# Refining a minibinder against an XRE family transcriptional regulator

The target, an XRE family transcriptional regulator from Enhydrobacter aerosaccus: MDMRKLVGRNVRRIRLKKGLTQEKLVDISGFSQQYISGLEQGNRNPTVVTVYEIANALGVSHLDLLRPPKRR

The starting design, a 92-residue minibinder: SLEETKEFVISFVDIMLGDTEEVQKLKKKIEKAKNNKEVIKVIEELKKAAVSLVEEALASTKSKKYKEFLELNKKFFLEIMDYVIEELEESQ

Predicted complex (target, then binder):
């Protein structure tokens, strides 16, 4: 799985788990609506610093956004 | 699949290590690898390169917070690369 897709899925999963809309994440993170939407779709190529900033807005570790799922 | 593993490794490196000349060379080696054993060899080179890059950044950085960030990223990178090696070894 491409890491861009993985990061996007993790951002969406955690955002939804915390009951946040994309609009709320935009407000909290300071990134644009276009960037947040593209990031969740896996259409952005974030640096680890950007992933860290998004994680802070979500209240989680950036490692939670980067960790691949275990195969079972 | 081998191609999915290459795609994961290349995209993970793009996020974690950036785009230095050394990193670019290693990404090209991943792209050209023909089997699991060749990918594992390049991953070992990537691990050494990651440690080197982080050590250089630590030596030039005064920020305690940024040093902690760098150390955490190094440990995580090594953990994930070892996981990929294990997966490749199991699928041979």
């Amino acid at each position: 799985m491409d890491m861009r897709k993985l990061v996007g899925r993790n951002v969406r999963r955690i955002r939804l788990k915390k009951g946040l809309t994309q609009e709320k994440l935009v407000d909290i993170s300071g990134f644009s609506q276009q960037y947040i939407s593209g990031l969740e779709q896996g259409n952005r190529n974030p640096t680890v610093v950007t992933v860290y900033e998004i994680a802070n807005a979500l209240g989680v570790s950036h490692l939670d956004l980067l960790r691949p799922p275990k195969r079972r | 699949s081998l191609e999915e593993t290459k795609e994961f490794v290349i995209s993970f490196v793009d996020i974690m290590l950036g785009d230095t000349e050394e990193v670019q060379k290693l990404k090209k080696k991943i792209e050209k690898a023909k089997n699991n054993k060749e990918v594992i060899k390049v991953i070992e080179e990537l691990k050494k390169a990651a440690v080197s890059l982080v050590e250089e950044a630590l030596a030039s950085t005064k920020s305690k917070k940024y040093k902690e960030f760098l150390e955490l990223n190094k440990k995580f990178f090594l953990e994930i690369m070892d996981y990929v090696i294990e997966e490749l070894e199991e699928s041979q």

The site on the target combined a largely nonpolar helical surface, including Met3, Val48, Val49, Tyr52, His62, Leu63 and Leu66, with loop residues such as Met1, Asp2, Arg67, Pro68 and Arg71. The binder faced it with helices 1 and 4. All structures and binding effects described here were computed, not measured.

Each mutant was built from the current lead, initially the starting design, and compared with it. Swaps were carried forward only when a mutant took the lead.

## Helix 4 and the target's arginines

Binding after L72K/E79V was predicted to be weaker. The binder's Leu72 had rested against target Leu63, and its Glu79 had formed a salt bridge with target Arg67. Neither replacement kept a lasting contact. Lysine is a poor partner for leucine, and valine has no charge to offer arginine, so either swap could have contributed.

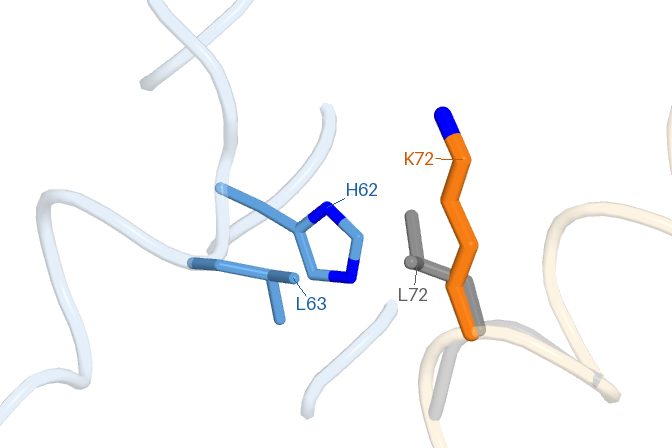
L72K beside target His62 and Leu63, with the old side chain in gray, the new one in orange and target residues in blue. Only one of the repeated predictions is pictured each time, with dashes for its possible hydrogen bonds; the text follows the consensus of the predictions, so the two can differ.

The E4Q/F69Y/E79K/E87Q mutant bound far more weakly than the current lead in the model. It could not be placed reliably, leaving its contacts unknown. The binder's Phe69 had nestled among target Val48, Val49, Tyr52 and His62, where an added hydroxyl might fit poorly. The swaps also removed the acidic partners of target Arg67 and Arg71.

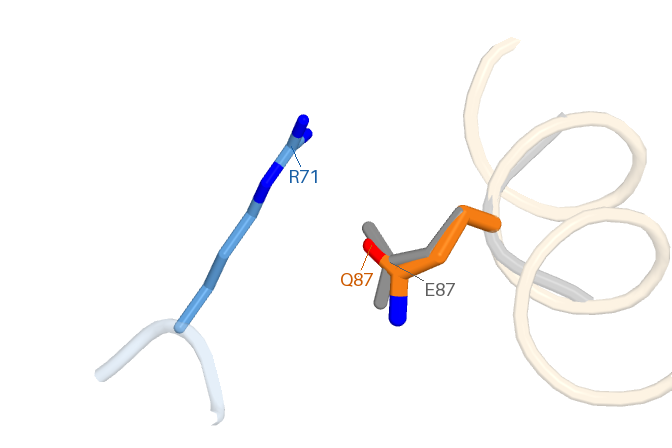
E87Q near target Arg71, with the mutant overlaid on the lead's pose.

## Around target Met3 and Val48

For F12Y/K65Q, binding was expected to be far weaker than the current lead's. The binder's Tyr12 still lay against target Met3, as Phe12 had, while Gln65 gave up a faint contact with target Tyr52. Elsewhere, the salt bridge to target Arg67 disappeared. Burying a hydroxyl beside methionine may have been costly, although these modest changes did not fully explain so large a drop.

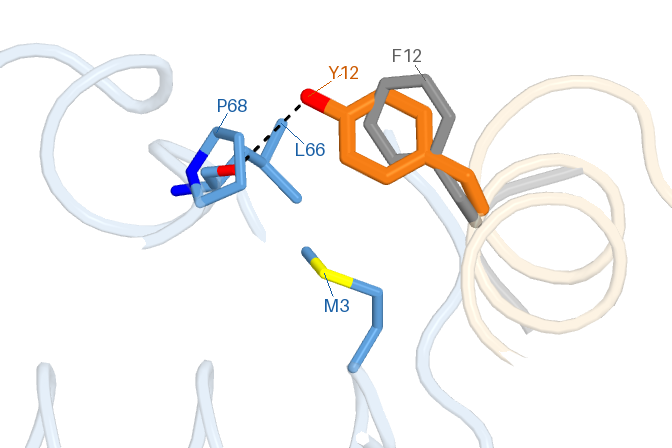
F12Y with target Met3, Leu66 and Pro68.

With S11N/I80Y in place, the binder was predicted to fall far short of the current lead. Its Ser11 had fitted against target Met3 and hydrogen-bonded to that residue's backbone, whereas the longer Asn11 only grazed the area. Tyr80 kept the contact with target Pro68, but the binder's Phe8 lost it, and its Phe76 and Glu79 both parted from target Arg67. The missing hydrogen bond and crowding by the tyrosine were both plausible causes.

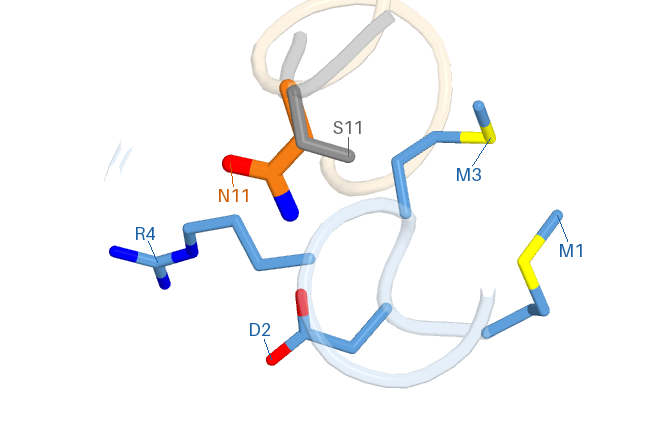
S11N beside target Met1, Asp2, Met3 and Arg4.

The sequence containing E4F/F69M/F76D/E87F bound far more loosely in the prediction, and no dependable arrangement emerged. The binder's Phe76 had covered target Leu63, Leu66 and Arg67, and aspartate would bring a charge against those leucines. The ring at binder position 69 and the acidic partner of target Arg71 went too, so blame could not be assigned to one swap.

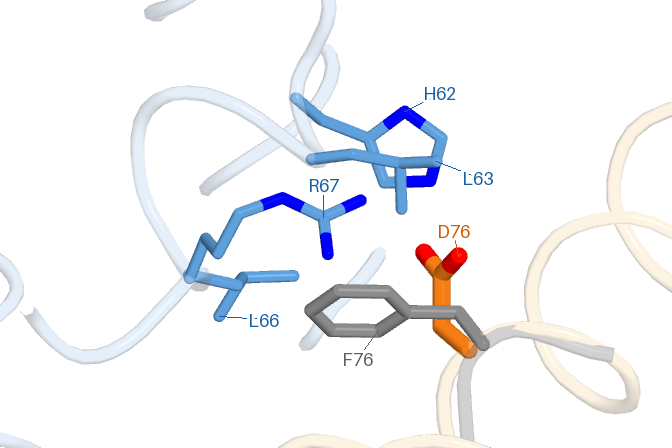
F76D among target His62, Leu63, Leu66 and Arg67, with the mutant overlaid on the lead's pose.

The modelled interface of D14N/M16F/E56K/Y83K was likely about as good as that of the current lead, which stayed in place. The binder's Phe16 retained methionine's contact with target Val48 and also reached Leu66, while its Lys83 put a positive charge near target Arg67. A gain and a penalty may have cancelled. Binder position 14 still only brushed target Asn45, and position 56 remained out of contact.

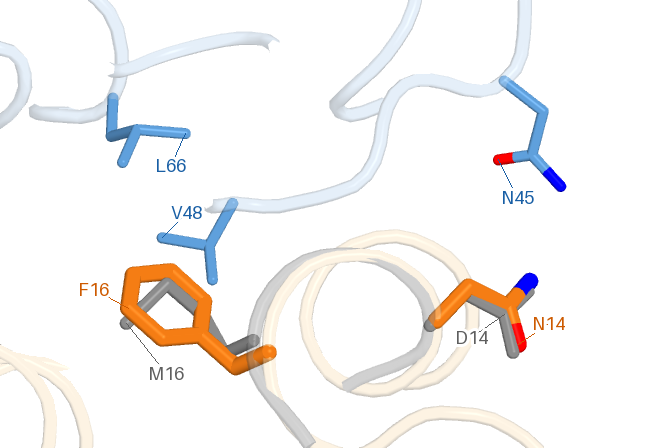
M16F and D14N with target Asn45, Val48 and Leu66.

## The rim and the Leu63 patch

Binding after E7L/A57G was predicted to be stronger, and this mutant became the current lead. The binder's Glu7 had found no stable partner, but Leu7 settled against target Asp2. Leucine plausibly helped by adding packing surface while removing a negative charge near an acidic residue. Binder position 57 engaged the target in neither form, although an indirect effect of glycine could not be excluded.

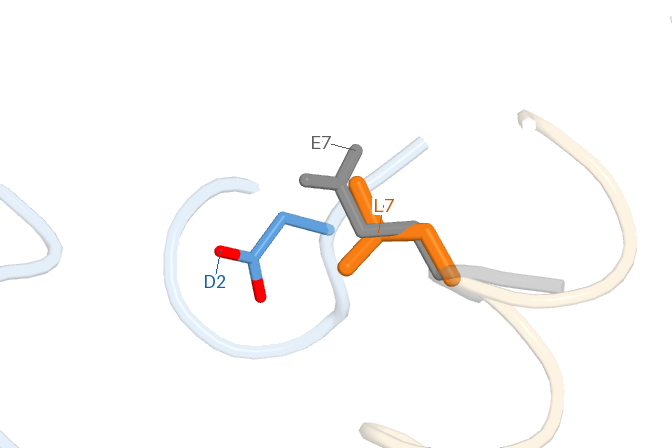
E7L beside target Asp2.

Set against the current lead, V42A/E87D bound about equally well in the model and was not kept. Binder position 42, on helix 3, was out of contact before and after. Glu87 had paired with target Arg71 in the starting design but did not do so steadily in this lead, so the shorter aspartate, also unpaired, apparently had little to lose.

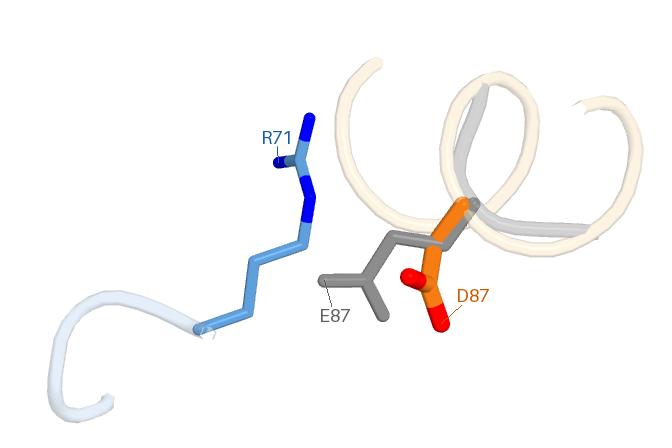
E87D near target Arg71.

For D14Y/F76M, the expectation was far weaker binding than the current lead's, and the mutant's position on the target was uncertain. The binder's Asp14 had only skimmed target Asn45, whereas its Phe76 had spanned target Leu63, Leu66 and Arg67. Flexible methionine may have been a poor substitute for that broad, flat ring, though the bulky new tyrosine could also have interfered.

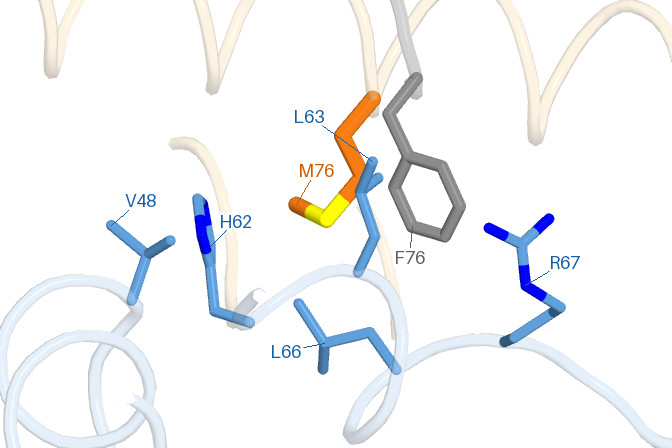
F76M with target Val48, His62, Leu63, Leu66 and Arg67.

With N36P/V42A/L72I/I80Q in place, the binder was predicted to outbind the current lead, and all four swaps were carried forward. Its Leu72 had by then only a glancing contact with target Leu63, and the differently branched Ile72 sat more snugly there. Gln80 lay against target Pro68 as isoleucine had, while binder positions 36 and 42 stayed out of contact.

Elsewhere, the binder's Glu4 and Phe8 gained backbone-to-backbone hydrogen bonds with target Met1, which its Leu7 now also touched. The salt bridge to target Arg67 was lost, suggesting that it was dispensable. The closer fit at target Met1 and Leu63 could account for the gain, but no single swap could be credited.

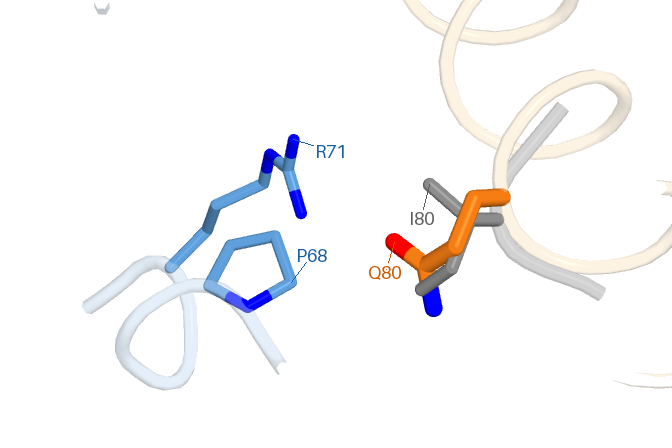
I80Q with target Pro68 and Arg71.

## Helix 1 and the target's N-terminus

The sequence containing I15H/Y83D was computed to bind far more loosely, without a trustworthy binding geometry. The binder's Ile15 had sat among target Met3, Val48 and Leu66, its backbone hydrogen-bonded to that of Val48. A polar histidine ring probably suited this greasy pocket poorly. The second swap also removed a tyrosine that leaned on target Arg71 in this lead.

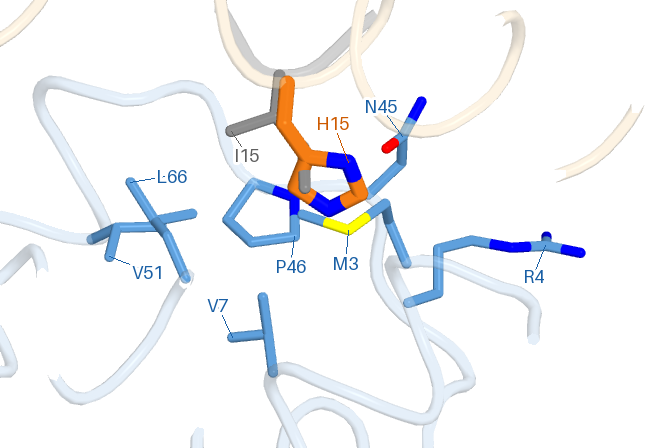
I15H amid target Met3, Val7, Pro46, Val51 and Leu66.

The predicted interface of F8Y/K65Y/Q80E/E87A was likely worse than the current lead's. The binder's Tyr8 kept phenylalanine's contacts with target Met3 and Pro68, but binder positions 4, 7 and 8 all let go of target Met1. Glu80 took over the salt bridge to target Arg71 that Ala87 could no longer make. That exchange apparently did not offset the other losses, which included the contact of binder Phe76 with target Arg67 and the light touch of position 65 on target Tyr52.

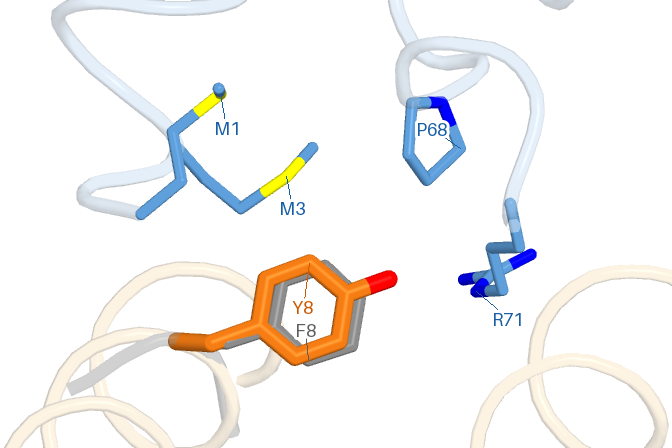
F8Y with target Met1, Met3, Pro68 and Arg71.

Binding after L7M/I15M/M16E/E87K was predicted to be far weaker. The new complex was too uncertain to read, so only the old contacts offered clues. Methionine changed the shape of the side chain in the pocket at binder position 15, Glu16 brought a charge to the spot facing target Val48, and Lys87 reversed the charge that had paired with target Arg71 in this lead.

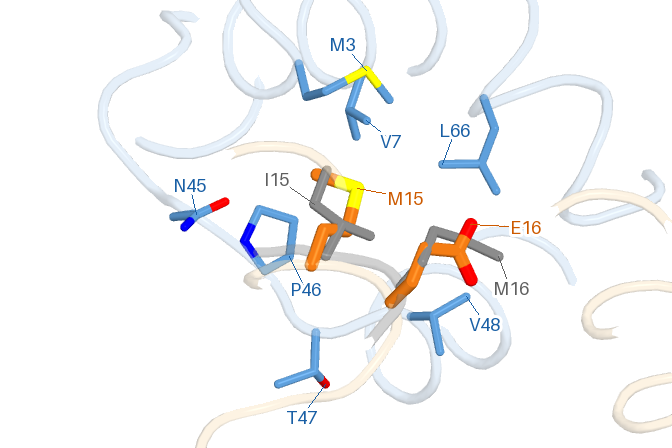
I15M and M16E near target Met3, Pro46, Thr47, Val48 and Leu66.

## The nonpolar centre

Compared with the current lead, E4I/I72H/N73M/F76I bound far more weakly in the model and found no convincing placement. The binder's Asn73 had hydrogen-bonded to target His62, a role methionine fills poorly. Histidine put a polar group where binder Ile72 had met target Leu63, and isoleucine offered less reach than the Phe76 ring. Any of these could have loosened helix 4's hold.

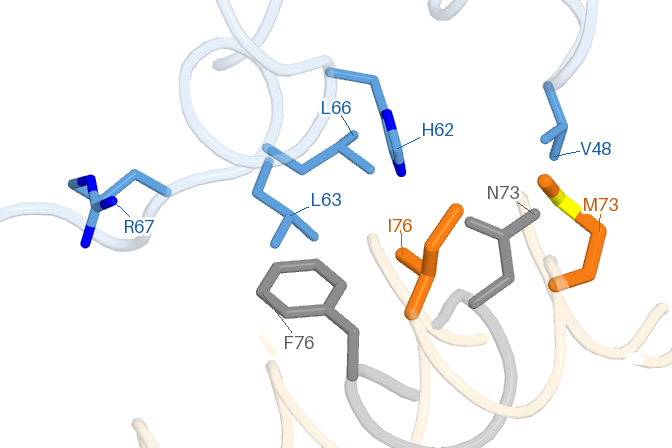
F76I and N73M with target Val48, His62, Leu63, Leu66 and Arg67.

For E4S/F12N/I15N/F76Y, binding was expected to fall far below the current lead's, and no reliable contacts could be assigned. The binder's Phe12 and Ile15 had both helped to enclose target Met3. Asparagines there would supply less nonpolar surface and need hydrogen-bond partners, as would the hydroxyl of Tyr76 near the target's leucines.

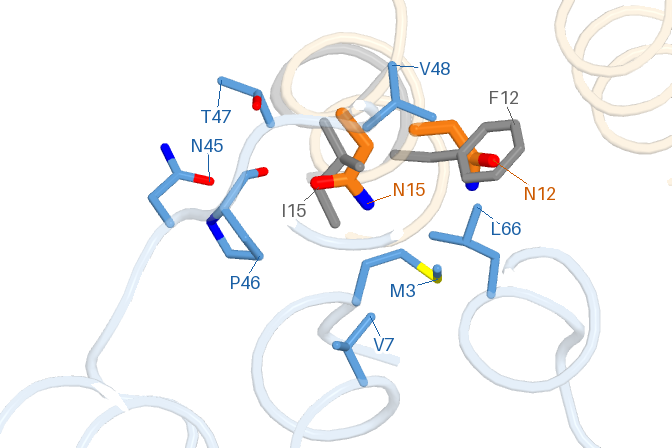
I15N and F12N near target Met3, Val7, Val48 and Leu66, with the mutant overlaid on the lead's pose.

With E4A/F12H/F69L/F76Y in place, the modelled binder appeared to underperform the current lead by a wide margin, and its orientation was unresolved. The swaps altered the phenylalanines facing target Met3, the Val48 and Tyr52 patch, and the Leu63 and Leu66 patch all at once. Leucine's smaller surface or the added polarity of histidine and tyrosine might have been responsible.

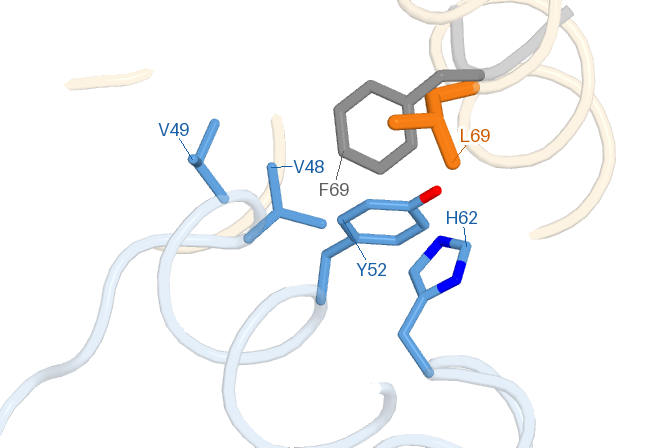
F69L among target Val48, Val49, Tyr52 and His62, with the mutant overlaid on the lead's pose.

## The flanks of the site

The sequence containing I72Y/Q80V was predicted to hold the target far more loosely. The binder's Tyr72 reached target His62 as well as Leu63, and its Val80 maintained the contact with target Pro68. However, binder Phe69 lost target His62, and binder Phe8 lost both its packing and its hydrogen bond with target Met1. The larger ring may have won a local contact at the expense of the overall fit.

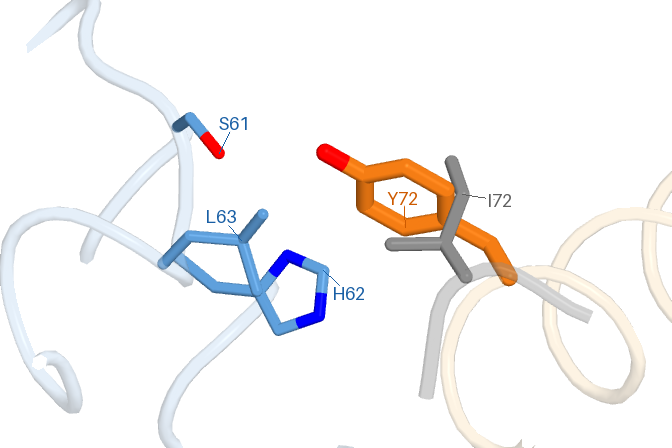
I72Y beside target Ser61, His62 and Leu63.

The computed interface of L7N/L46F/G57A/E87D was likely far worse than the current lead's. The binder's Asn7 gave up leucine's contacts with target Met1 and Asp2, and the backbone hydrogen bonds to Met1 vanished too. Binder Asp87 still paired with target Arg71, and Ile15 gained a contact with target Pro46. Release of the target's N-terminus was a plausible cause, although the helix 3 swaps, both out of contact, might have disturbed the binder's own fold.

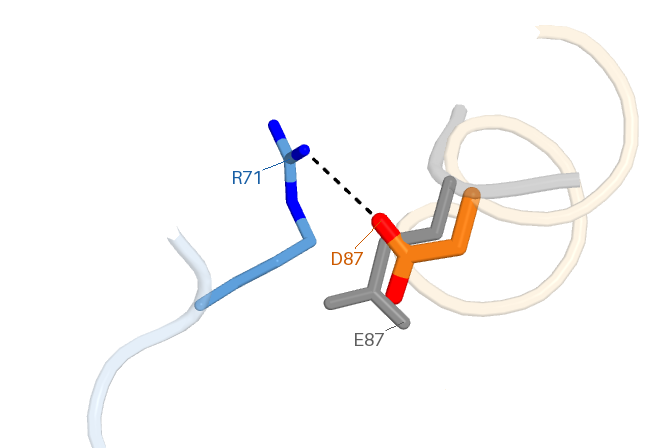
E87D beside target Arg71.

## The whole interface

The best design overall carried E7L/N36P/V42A/A57G/L72I/I80Q and was predicted to bind far better than the starting design, with a confidently modelled interface.

Its sequence: SLEETKLFVISFVDIMLGDTEEVQKLKKKIEKAKNPKEVIKAIEELKKAAVSLVEEGLASTKSKKYKEFLEINKKFFLEQMDYVIEELEESQ

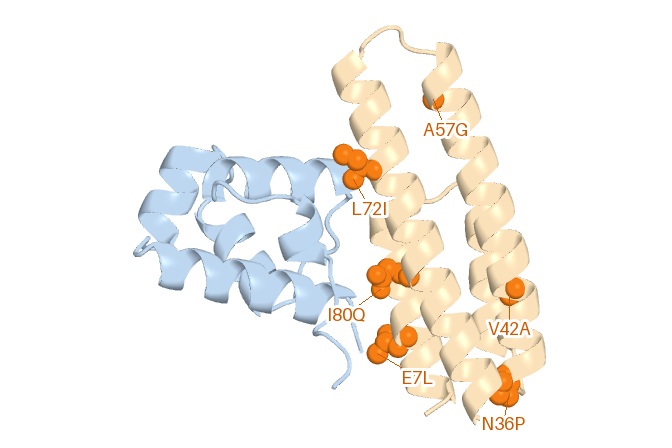
The final complex, with the target in pale blue, the binder in pale orange and side chains that differ from the start as orange spheres.

The predictions favored a nonpolar core: binder Phe8, Phe12 and Ile15 around target Met3, Phe69 on the target's Val48 and Tyr52 patch, and Phe76 across target Leu63 and Leu66. Small polar side chains at binder positions 11 and 73 supplied hydrogen bonds to the target's Met3 backbone and His62. Because every mutant combined swaps, the preferences at individual positions remained inferences.

Around that core, the favored binder had leucine at position 7 against the target's N-terminus, a compact aliphatic residue at 72 and an acid at 87 facing target Arg71. Position 16 appeared to accept methionine or phenylalanine, and position 80 isoleucine or glutamine. The predictions argued against putting charges or polar groups in place of the core's nonpolar side chains, trading away its phenylalanine rings, adding bulk at position 72, or loosening the hold on target Met1.